Q: The target is a bacterial ABM domain-containing protein.

Target sequence: MPQGKEAKMIVRIGEFQAAEGKSEDLYDFLQSLSSYITQSKGCISYDVFRKYDSPESFAVIERWLSVEAHKASVDNFPKDQMKAAMPLFGRAPKGSYYQS

Starting nanobody binder, numbered sequentially along its chain: QVQLVESGGGLVQAGGSLRLSCAASGSTFSSYSYGWYRQAPGKQRELVAAILDDGITEYADSVKGRFTISRGNAKNTVYLQMNSLSVEDTAVYYCAAFRASSSSGGSYGPFSFYWGQGTQVTVSS

A model of the two together, with the target as the first chain:
Amino acid sequence: MPQGKEAKMIVRIGEFQAAEGKSEDLYDFLQSLSSYITQSKGCISYDVFRKYDSPESFAVIERWLSVEAHKASVDNFPKDQMKAAMPLFGRAPKGSYYQS
Amino acid sequence: QVQLVESGGGLVQAGGSLRLSCAASGSTFSSYSYGWYRQAPGKQRELVAAILDDGITEYADSVKGRFTISRGNAKNTVYLQMNSLSVEDTAVYYCAAFRASSSSGGSYGPFSFYWGQGTQVTVSS
Repeated sequence: MPQGKEAKMIVRIGEFQAAEGKSEDLYDFLQSLSSYITQSKGCISYDVFRKYDSPESFAVIERWLSVEAHKASVDNFPKDQMKAAMPLFGRAPKGSYYQS
Repeated sequence: QVQLVESGGGLVQAGGSLRLSCAASGSTFSSYSYGWYRQAPGKQRELVAAILDDGITEYADSVKGRFTISRGNAKNTVYLQMNSLSVEDTAVYYCAAFRASSSSGGSYGPFSFYWGQGTQVTVSS
């Protein structure tokens, strides 16, 4: 099989766990970020996944042209939406960058 | 980078009071919002009280009128006064610092989010 060329990109994987009674609210919040994030310069994709057998847990998989593009999107994120997120988390979110 | 240390937990009879303290270090205290969360056995953590960086306070319905959150900016300390305690208030109580910030200084994405190790509150009947 010929060796395919893959576009260089950065994958950001975030892990989230909801506070007690907040699983659907956290899911809705993470989904609501899609319009801002996908319109940010350098964003390729933004996808929210439920953990298969843990209804309070979610992963977000993002694809970016660069780490700098992701950081710029974070730096410009609306403060009021971030304040509203505080009651939704049952653990500190965790995230890492990956490259292909 | 923010370190949070809770204190003031313990055993108290129903109807009694406790005051929890959360000492914050390692960053600018006034730029964070703070919350007290609790985790009862077998449950996820829940927010019980928050004091935002603009001074607005919020409370869970289950604690309104009984709990008061406050902050002493000069002492870099957040407090939770808990009155009229009942057995249902038994939990590990966690202090958390949270900054919805446009800066790149957080540990994950658009969040700067830190938790203490917790302090046990046990309410006996």

A: All structures and outcomes here are computed, so statements about binding describe the quality of a predicted interface and rest on no experiment.

Q: The first step is F113E, in the binder's CDR3 loop, where the phenylalanine rests against target F89, A92 and P93. What happens?

A: Predicted binding is far weaker than for the starting design, which stays as the reference, the design each step builds on and is compared with. The variant has no reliable pose. A charged carboxylate probably suits this nonpolar patch poorly.

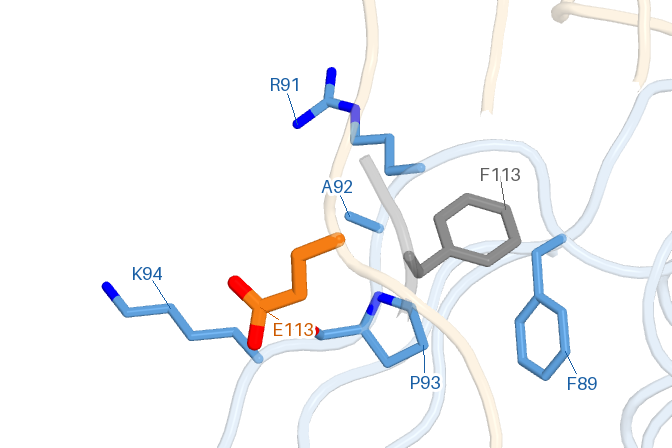
F113E laid onto the earlier pose near target F89, A92 and P93, with the old side chain gray, the new one orange and target residues blue. Dashes in these pictures mark polar contacts in a single prediction; the text goes by what most predictions agree on, which may be fewer bonds.

Q: What about S103T + G109R in CDR3? Binder S103 has no lasting target contact, while G109 grazes target R12, H70 and V74.

A: The pair ranks worse and cannot be placed with confidence. Arginine may crowd the site or be repelled by target R12, but the effects of the two edits cannot be separated.

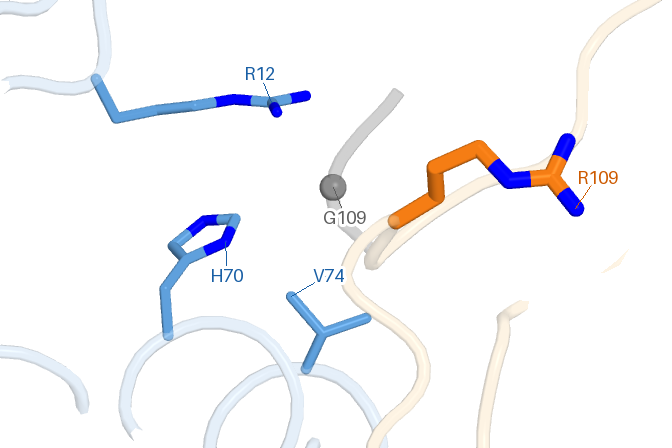
G109R laid onto the earlier pose, beside target R12, H70 and V74.

Q: In S33N + S101P, the CDR1 serine at 33 brushes target M86, and the CDR3 serine at 101 brushes target V74. How does that fare?

A: Predicted affinity decreases, and the binding geometry is uncertain. Proline could restrict the loop's shape, or asparagine could fit poorly beside the target methionine.

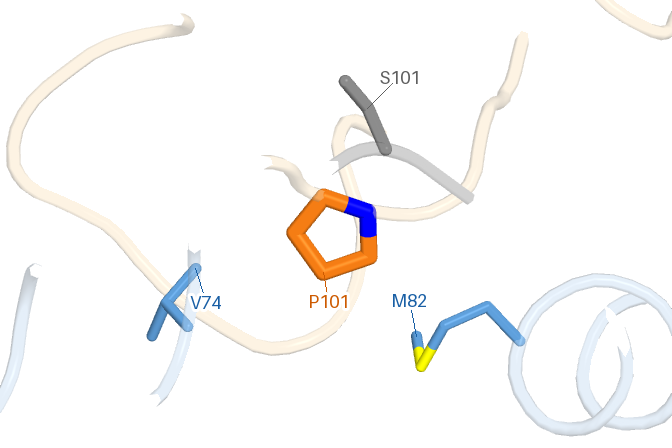
S101P superimposed on the earlier pose, with target V74 and M82.

Q: F113D puts aspartate in place of the binder ring that lies on target F89, A92 and P93. What is the result?

A: It is predicted to be harmful, and no dependable pose emerges. Both acidic replacements lose ground, which suggests that this patch favors a hydrophobic partner. Burying a carboxylate means stripping away its water, and these three side chains offer little in return.

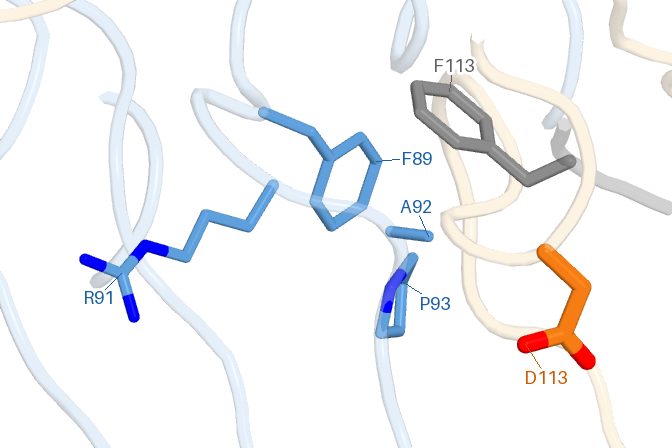
F113D laid onto the earlier pose, near target F89, R91, A92 and P93.

Q: G35R + S107T changes a CDR1 glycine at the edge of target M86 and a CDR3 serine just within reach of target R12. Where does it rank?

A: Far worse than the reference, with no trustworthy placement. Position 35 may lack room for a long, charged side chain, although the threonine could also contribute.

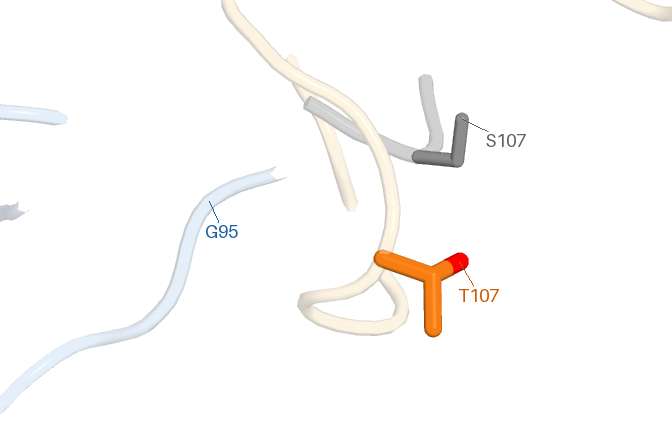
S107T superimposed on the earlier pose, beside target G95.

Q: And S103D, at the binder serine that makes no consistent contact with the target?

A: That edit is predicted to be harmless, and the reference stays. Aspartate finds no steady partner either, so its charge probably remains in water.

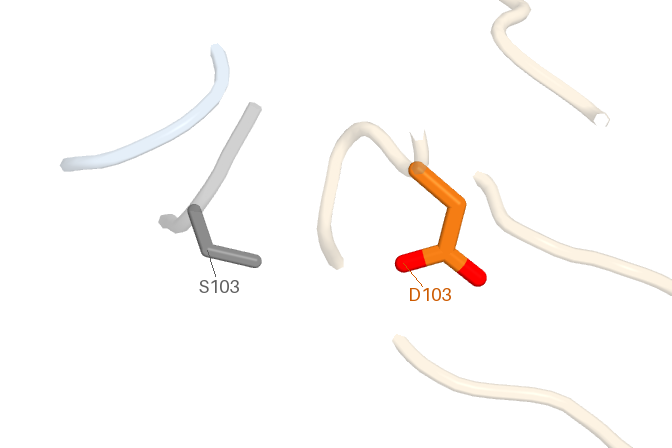
S103D with the old binder laid onto the new pose and no target residue close enough to draw.

Q: How about A96Y + G109E? Binder A96, at the base of CDR3, lightly touches target M86, and G109 skims target R12, H70 and V74.

A: Predicted binding is weaker. The pose is too uncertain to show whether glutamate pairs with target R12. Both edits enlarge very small residues, so crowding at either site is plausible.

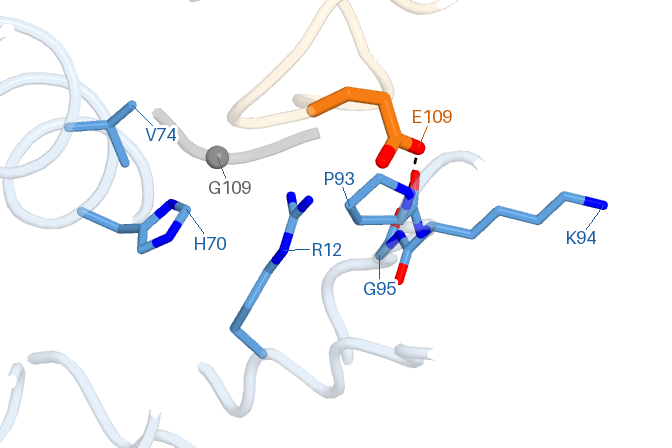
G109E among target residues including R12, H70 and V74.

Q: What does S33N do alone, replacing the binder serine that brushes target M86?

A: It ranks worse, again without a reliable pose, so this edit needs no help from S101P to cause a setback. Asparagine may simply be too large here.

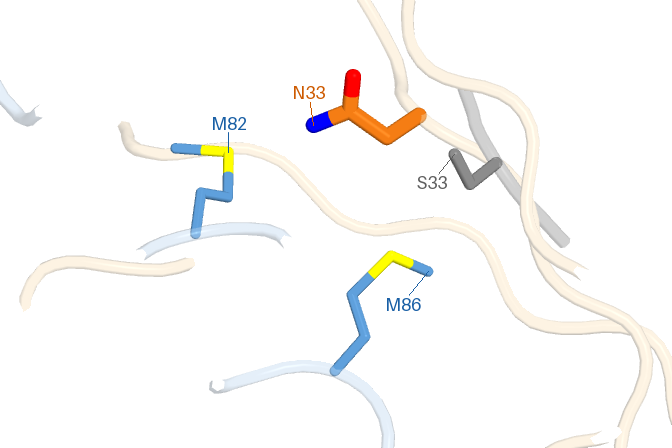
S33N beside target M82 and M86.

Q: F111G removes a CDR3 ring that nestles among target F16, M82, F89 and P93. What follows?

A: Predicted affinity decreases, and the binder has no convincing placement. Glycine probably leaves this hydrophobic hollow empty, and it may loosen the loop as well.

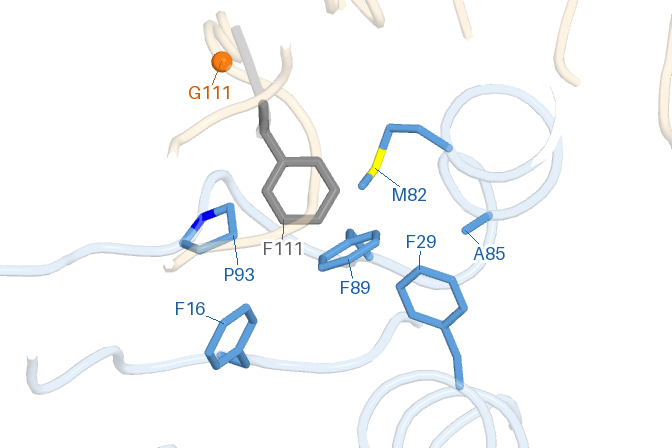
F111G with target residues including F16, M82, F89 and P93.

Q: G106D adds a charge in CDR3, at a glycine with no regular target contact. Does it matter?

A: The ranking is about the same, so the edit is not adopted. Aspartate also stays free of steady contacts, which suggests that this position tolerates both a side chain and a charge.

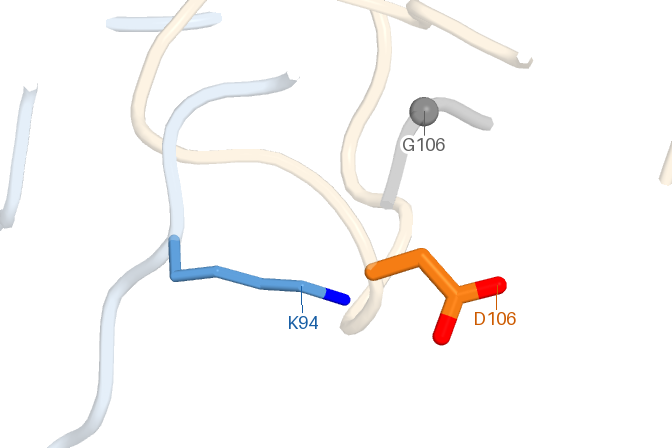
G106D near target K94, with the old binder laid onto the new pose.

Q: What about F113M, at the binder phenylalanine that covers target F89, A92 and P93?

A: Predicted binding is stronger, and this variant becomes the reference. Methionine keeps the same partners, while binder F98 gains contact with target F89. Unlike the acids, it preserves the nonpolar surface, and its flexibility may let neighboring rings settle together.

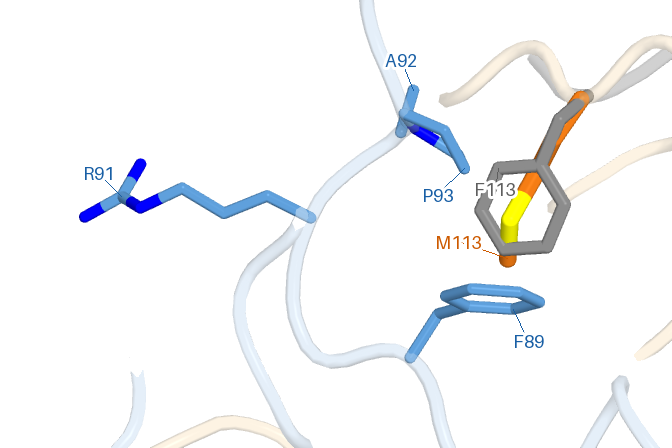
F113M against target F89, R91, A92 and P93.

Q: With M113 in place, the next step is R99M + A100M in CDR3. Binder R99 has no stable target partner, and A100 leans on target M82. How does it compare?

A: It ranks worse than the new reference. Binder M99 still has no steady contact, and M100 reaches target K79 as well as M82, but binder F98 loses target F89. The longer side chain at 100 may disturb nearby packing, or the arginine may have supported the loop.

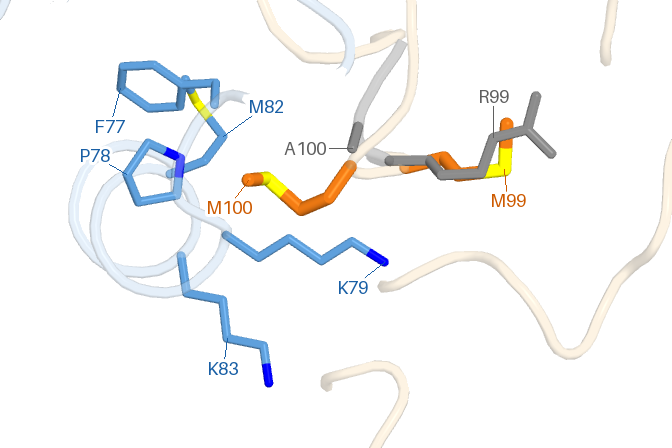
R99M + A100M near target residues including F77, K79 and M82.

Q: S33V puts valine at the CDR1 serine that only grazes target M86. What is predicted?

A: A decrease in predicted affinity. Valine makes fuller contact with target M86, so the contacts do not explain the loss. Taken with S33N, the result suggests that serine's small size or its hydroxyl matters here.

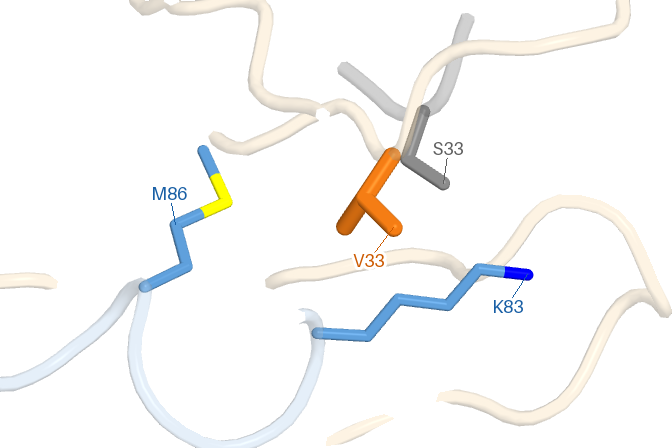
S33V next to target K83 and M86.

Q: G35A + G109L replaces two binder glycines, the first in slight contact with target M86 and the second with target R12, H70 and V74. What happens?

A: The pair is predicted to be harmful and leaves the pose unresolved. Positive, negative and nonpolar residues at 109 all appear in designs that rank worse, hinting at a need for glycine's size or backbone freedom. Each comes with another edit, however, as do both replacements at 35.

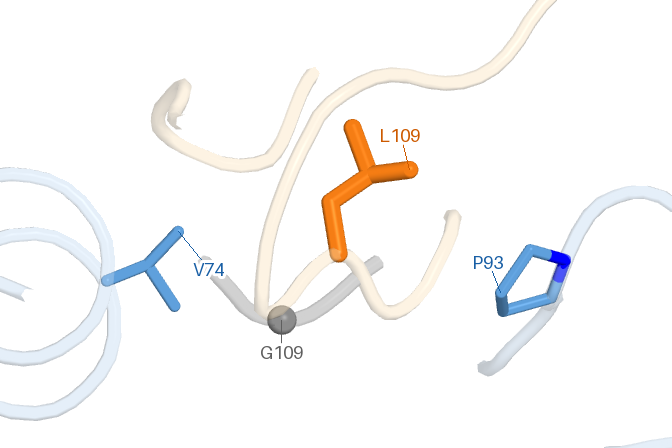
G109L beside target V74 and P93.

Q: In L52R + S107N, the CDR2 leucine skims target K83 and M86, and the CDR3 serine skims target R12. How does this step fare?

A: Predicted affinity increases, and both edits join M113 in the reference. Binder R52 only brushes target K83 and A84, whereas N107 hydrogen-bonds to the backbone of target P93 and G95 and lies against K94.

Elsewhere, binder Y37 gains a hydrogen bond to the backbone of target F89. Binder Y108 bonds through its own backbone to target R12 and meets target K71, while binder Y108 and M113 both leave target P93. Asparagine's amide, which can donate and accept hydrogen bonds, plausibly suits this stretch of backbone, but neither edit is tested alone.

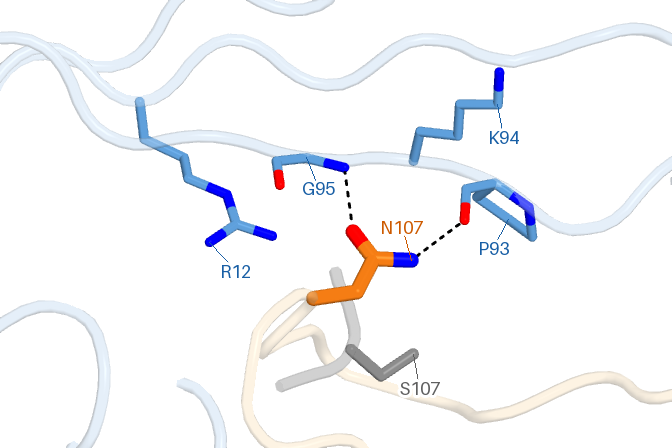
S107N with target R12, P93, K94 and G95.

Q: What about F111T? In this reference, the binder's ring sits against target M82, F89 and P93.

A: The variant ranks worse. Threonine keeps only target M82. Binder N107 loses its bond to target P93 and its contact with K94, and binder P110 loses target F77, despite a new salt bridge between binder R52 and target D80. As with glycine, the smaller residue probably cannot fill the hydrophobic hollow.

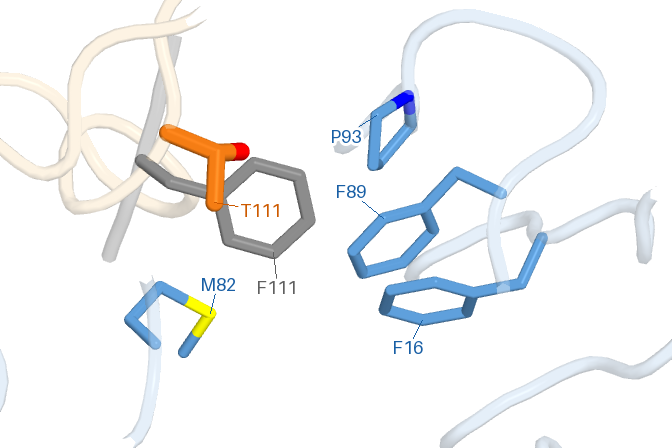
F111T among target F16, M82, F89 and P93.

Q: A100V + P110L changes two CDR3 residues. The alanine now touches target K79 and M82, and the proline touches target F77 and M82. What is the outcome?

A: Together they are predicted to be helpful, and both are carried into the reference. Binder V100 adds target F77 to the alanine's partners, and L110 lies on target V74 and F77. Binder F98 trades target M82 for K83 and A85, and binder F111 reaches target F29, although binder N107 gives up its links to target P93 and K94.

The two branched side chains may enclose target F77 more snugly, but their separate contributions are unknown.

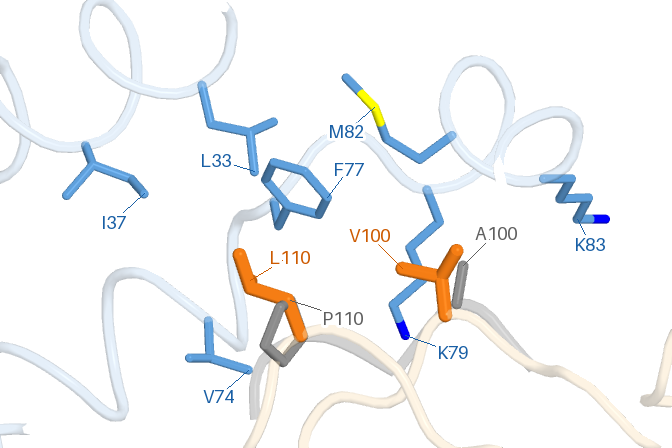
A100V + P110L with target residues including V74, F77, K79 and M82.

Q: D53Q replaces a CDR2 aspartate that both rests against target K83 and forms a salt bridge with it. What changes?

A: Predicted binding is essentially unchanged, and the reference keeps its aspartate. Glutamine still touches target K83, without the salt bridge, and binder F98 loses contact with that lysine. The charge pair probably adds little, as is common where water competes for both partners.

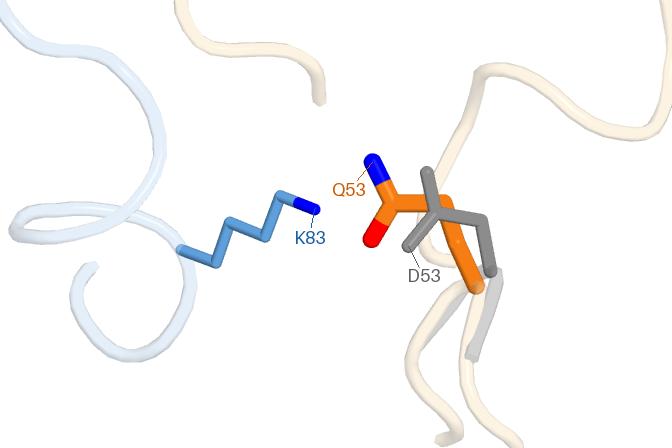
D53Q beside target K83.

Q: And F98L + L110V in CDR3? Binder F98 spans target K83, A85, M86 and F89, while L110 covers target V74 and F77.

A: Predicted affinity decreases sharply. Binder L98 retains only target M86 and F89, and V110 touches target V74 and M82 but no longer F77. Binder Y108 loses target V74 and its hydrogen bond to target D75, which now bonds to the backbone of binder S103. Binder M113 also loses target M86. Shrinking two hydrophobic residues at once probably loosens the core of the interface, though either edit could dominate.

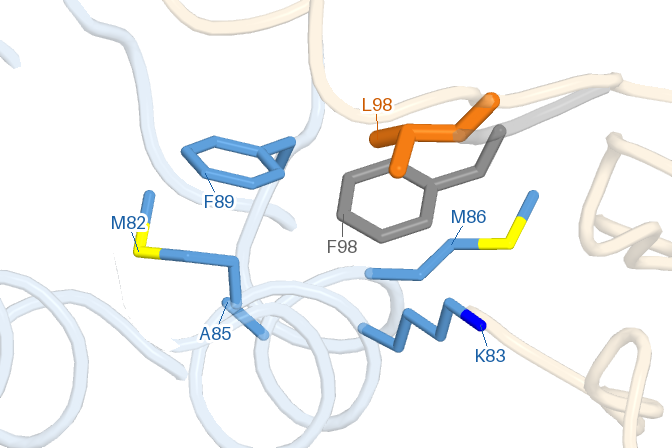
F98L near target M82, K83, A85, M86 and F89.

Q: Which design ranks best overall?

A: The one carrying L52R + A100V + S107N + P110L + F113M. It ranks far better than the start, and its predicted interface is moderately confident.

Its sequence is: QVQLVESGGGLVQAGGSLRLSCAASGSTFSSYSYGWYRQAPGKQRELVAAIRDDGITEYADSVKGRFTISRGNAKNTVYLQMNSLSVEDTAVYYCAAFRVSSSSGGNYGLFSMYWGQGTQVTVSS

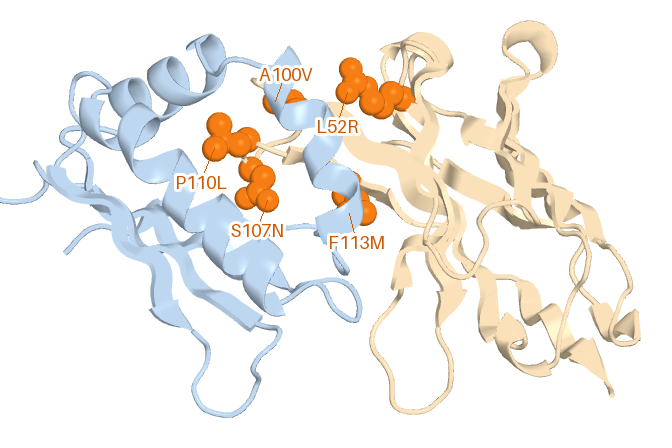
The whole final complex, with the target pale blue, the binder pale orange and the side chains that differ from the start as orange spheres.

Q: What does this target want from a binder?

A: The predictions favor a CDR3 that fills the hydrophobic surface around target F77, M82, M86 and F89. In the binder, that means phenylalanine at 98 over target A85, M86 and F89, and another at 111 reaching target F29, L33, F77 and F89. Valine at 100 and leucine at 110 are favored as a pair around target F77. At 113, flexible, nonpolar methionine ranks better than phenylalanine.

Polar contacts surround this core in the model. Binder N107, favored together with R52, hydrogen-bonds to target R12 and the backbone of G95, and binder Y108 bonds to target D75. In the binder's framework, Y37 bonds to the backbone of target M86 and F89, Q44 and R45 engage target E20, L47 rests on target P87, and W115 covers target G90 and R91. No edit tests Y108 or these framework positions.

The predictions argue against acids at binder position 113, small residues at 111, shrinking 98 and 110 together, and asparagine or valine at 33. They also favor keeping glycine at 35 and 109, though only on the evidence of paired edits. There is room to vary at 103 and 106, which accept aspartate, and at 53, where glutamine is predicted to serve about as well as the salt-bridging aspartate.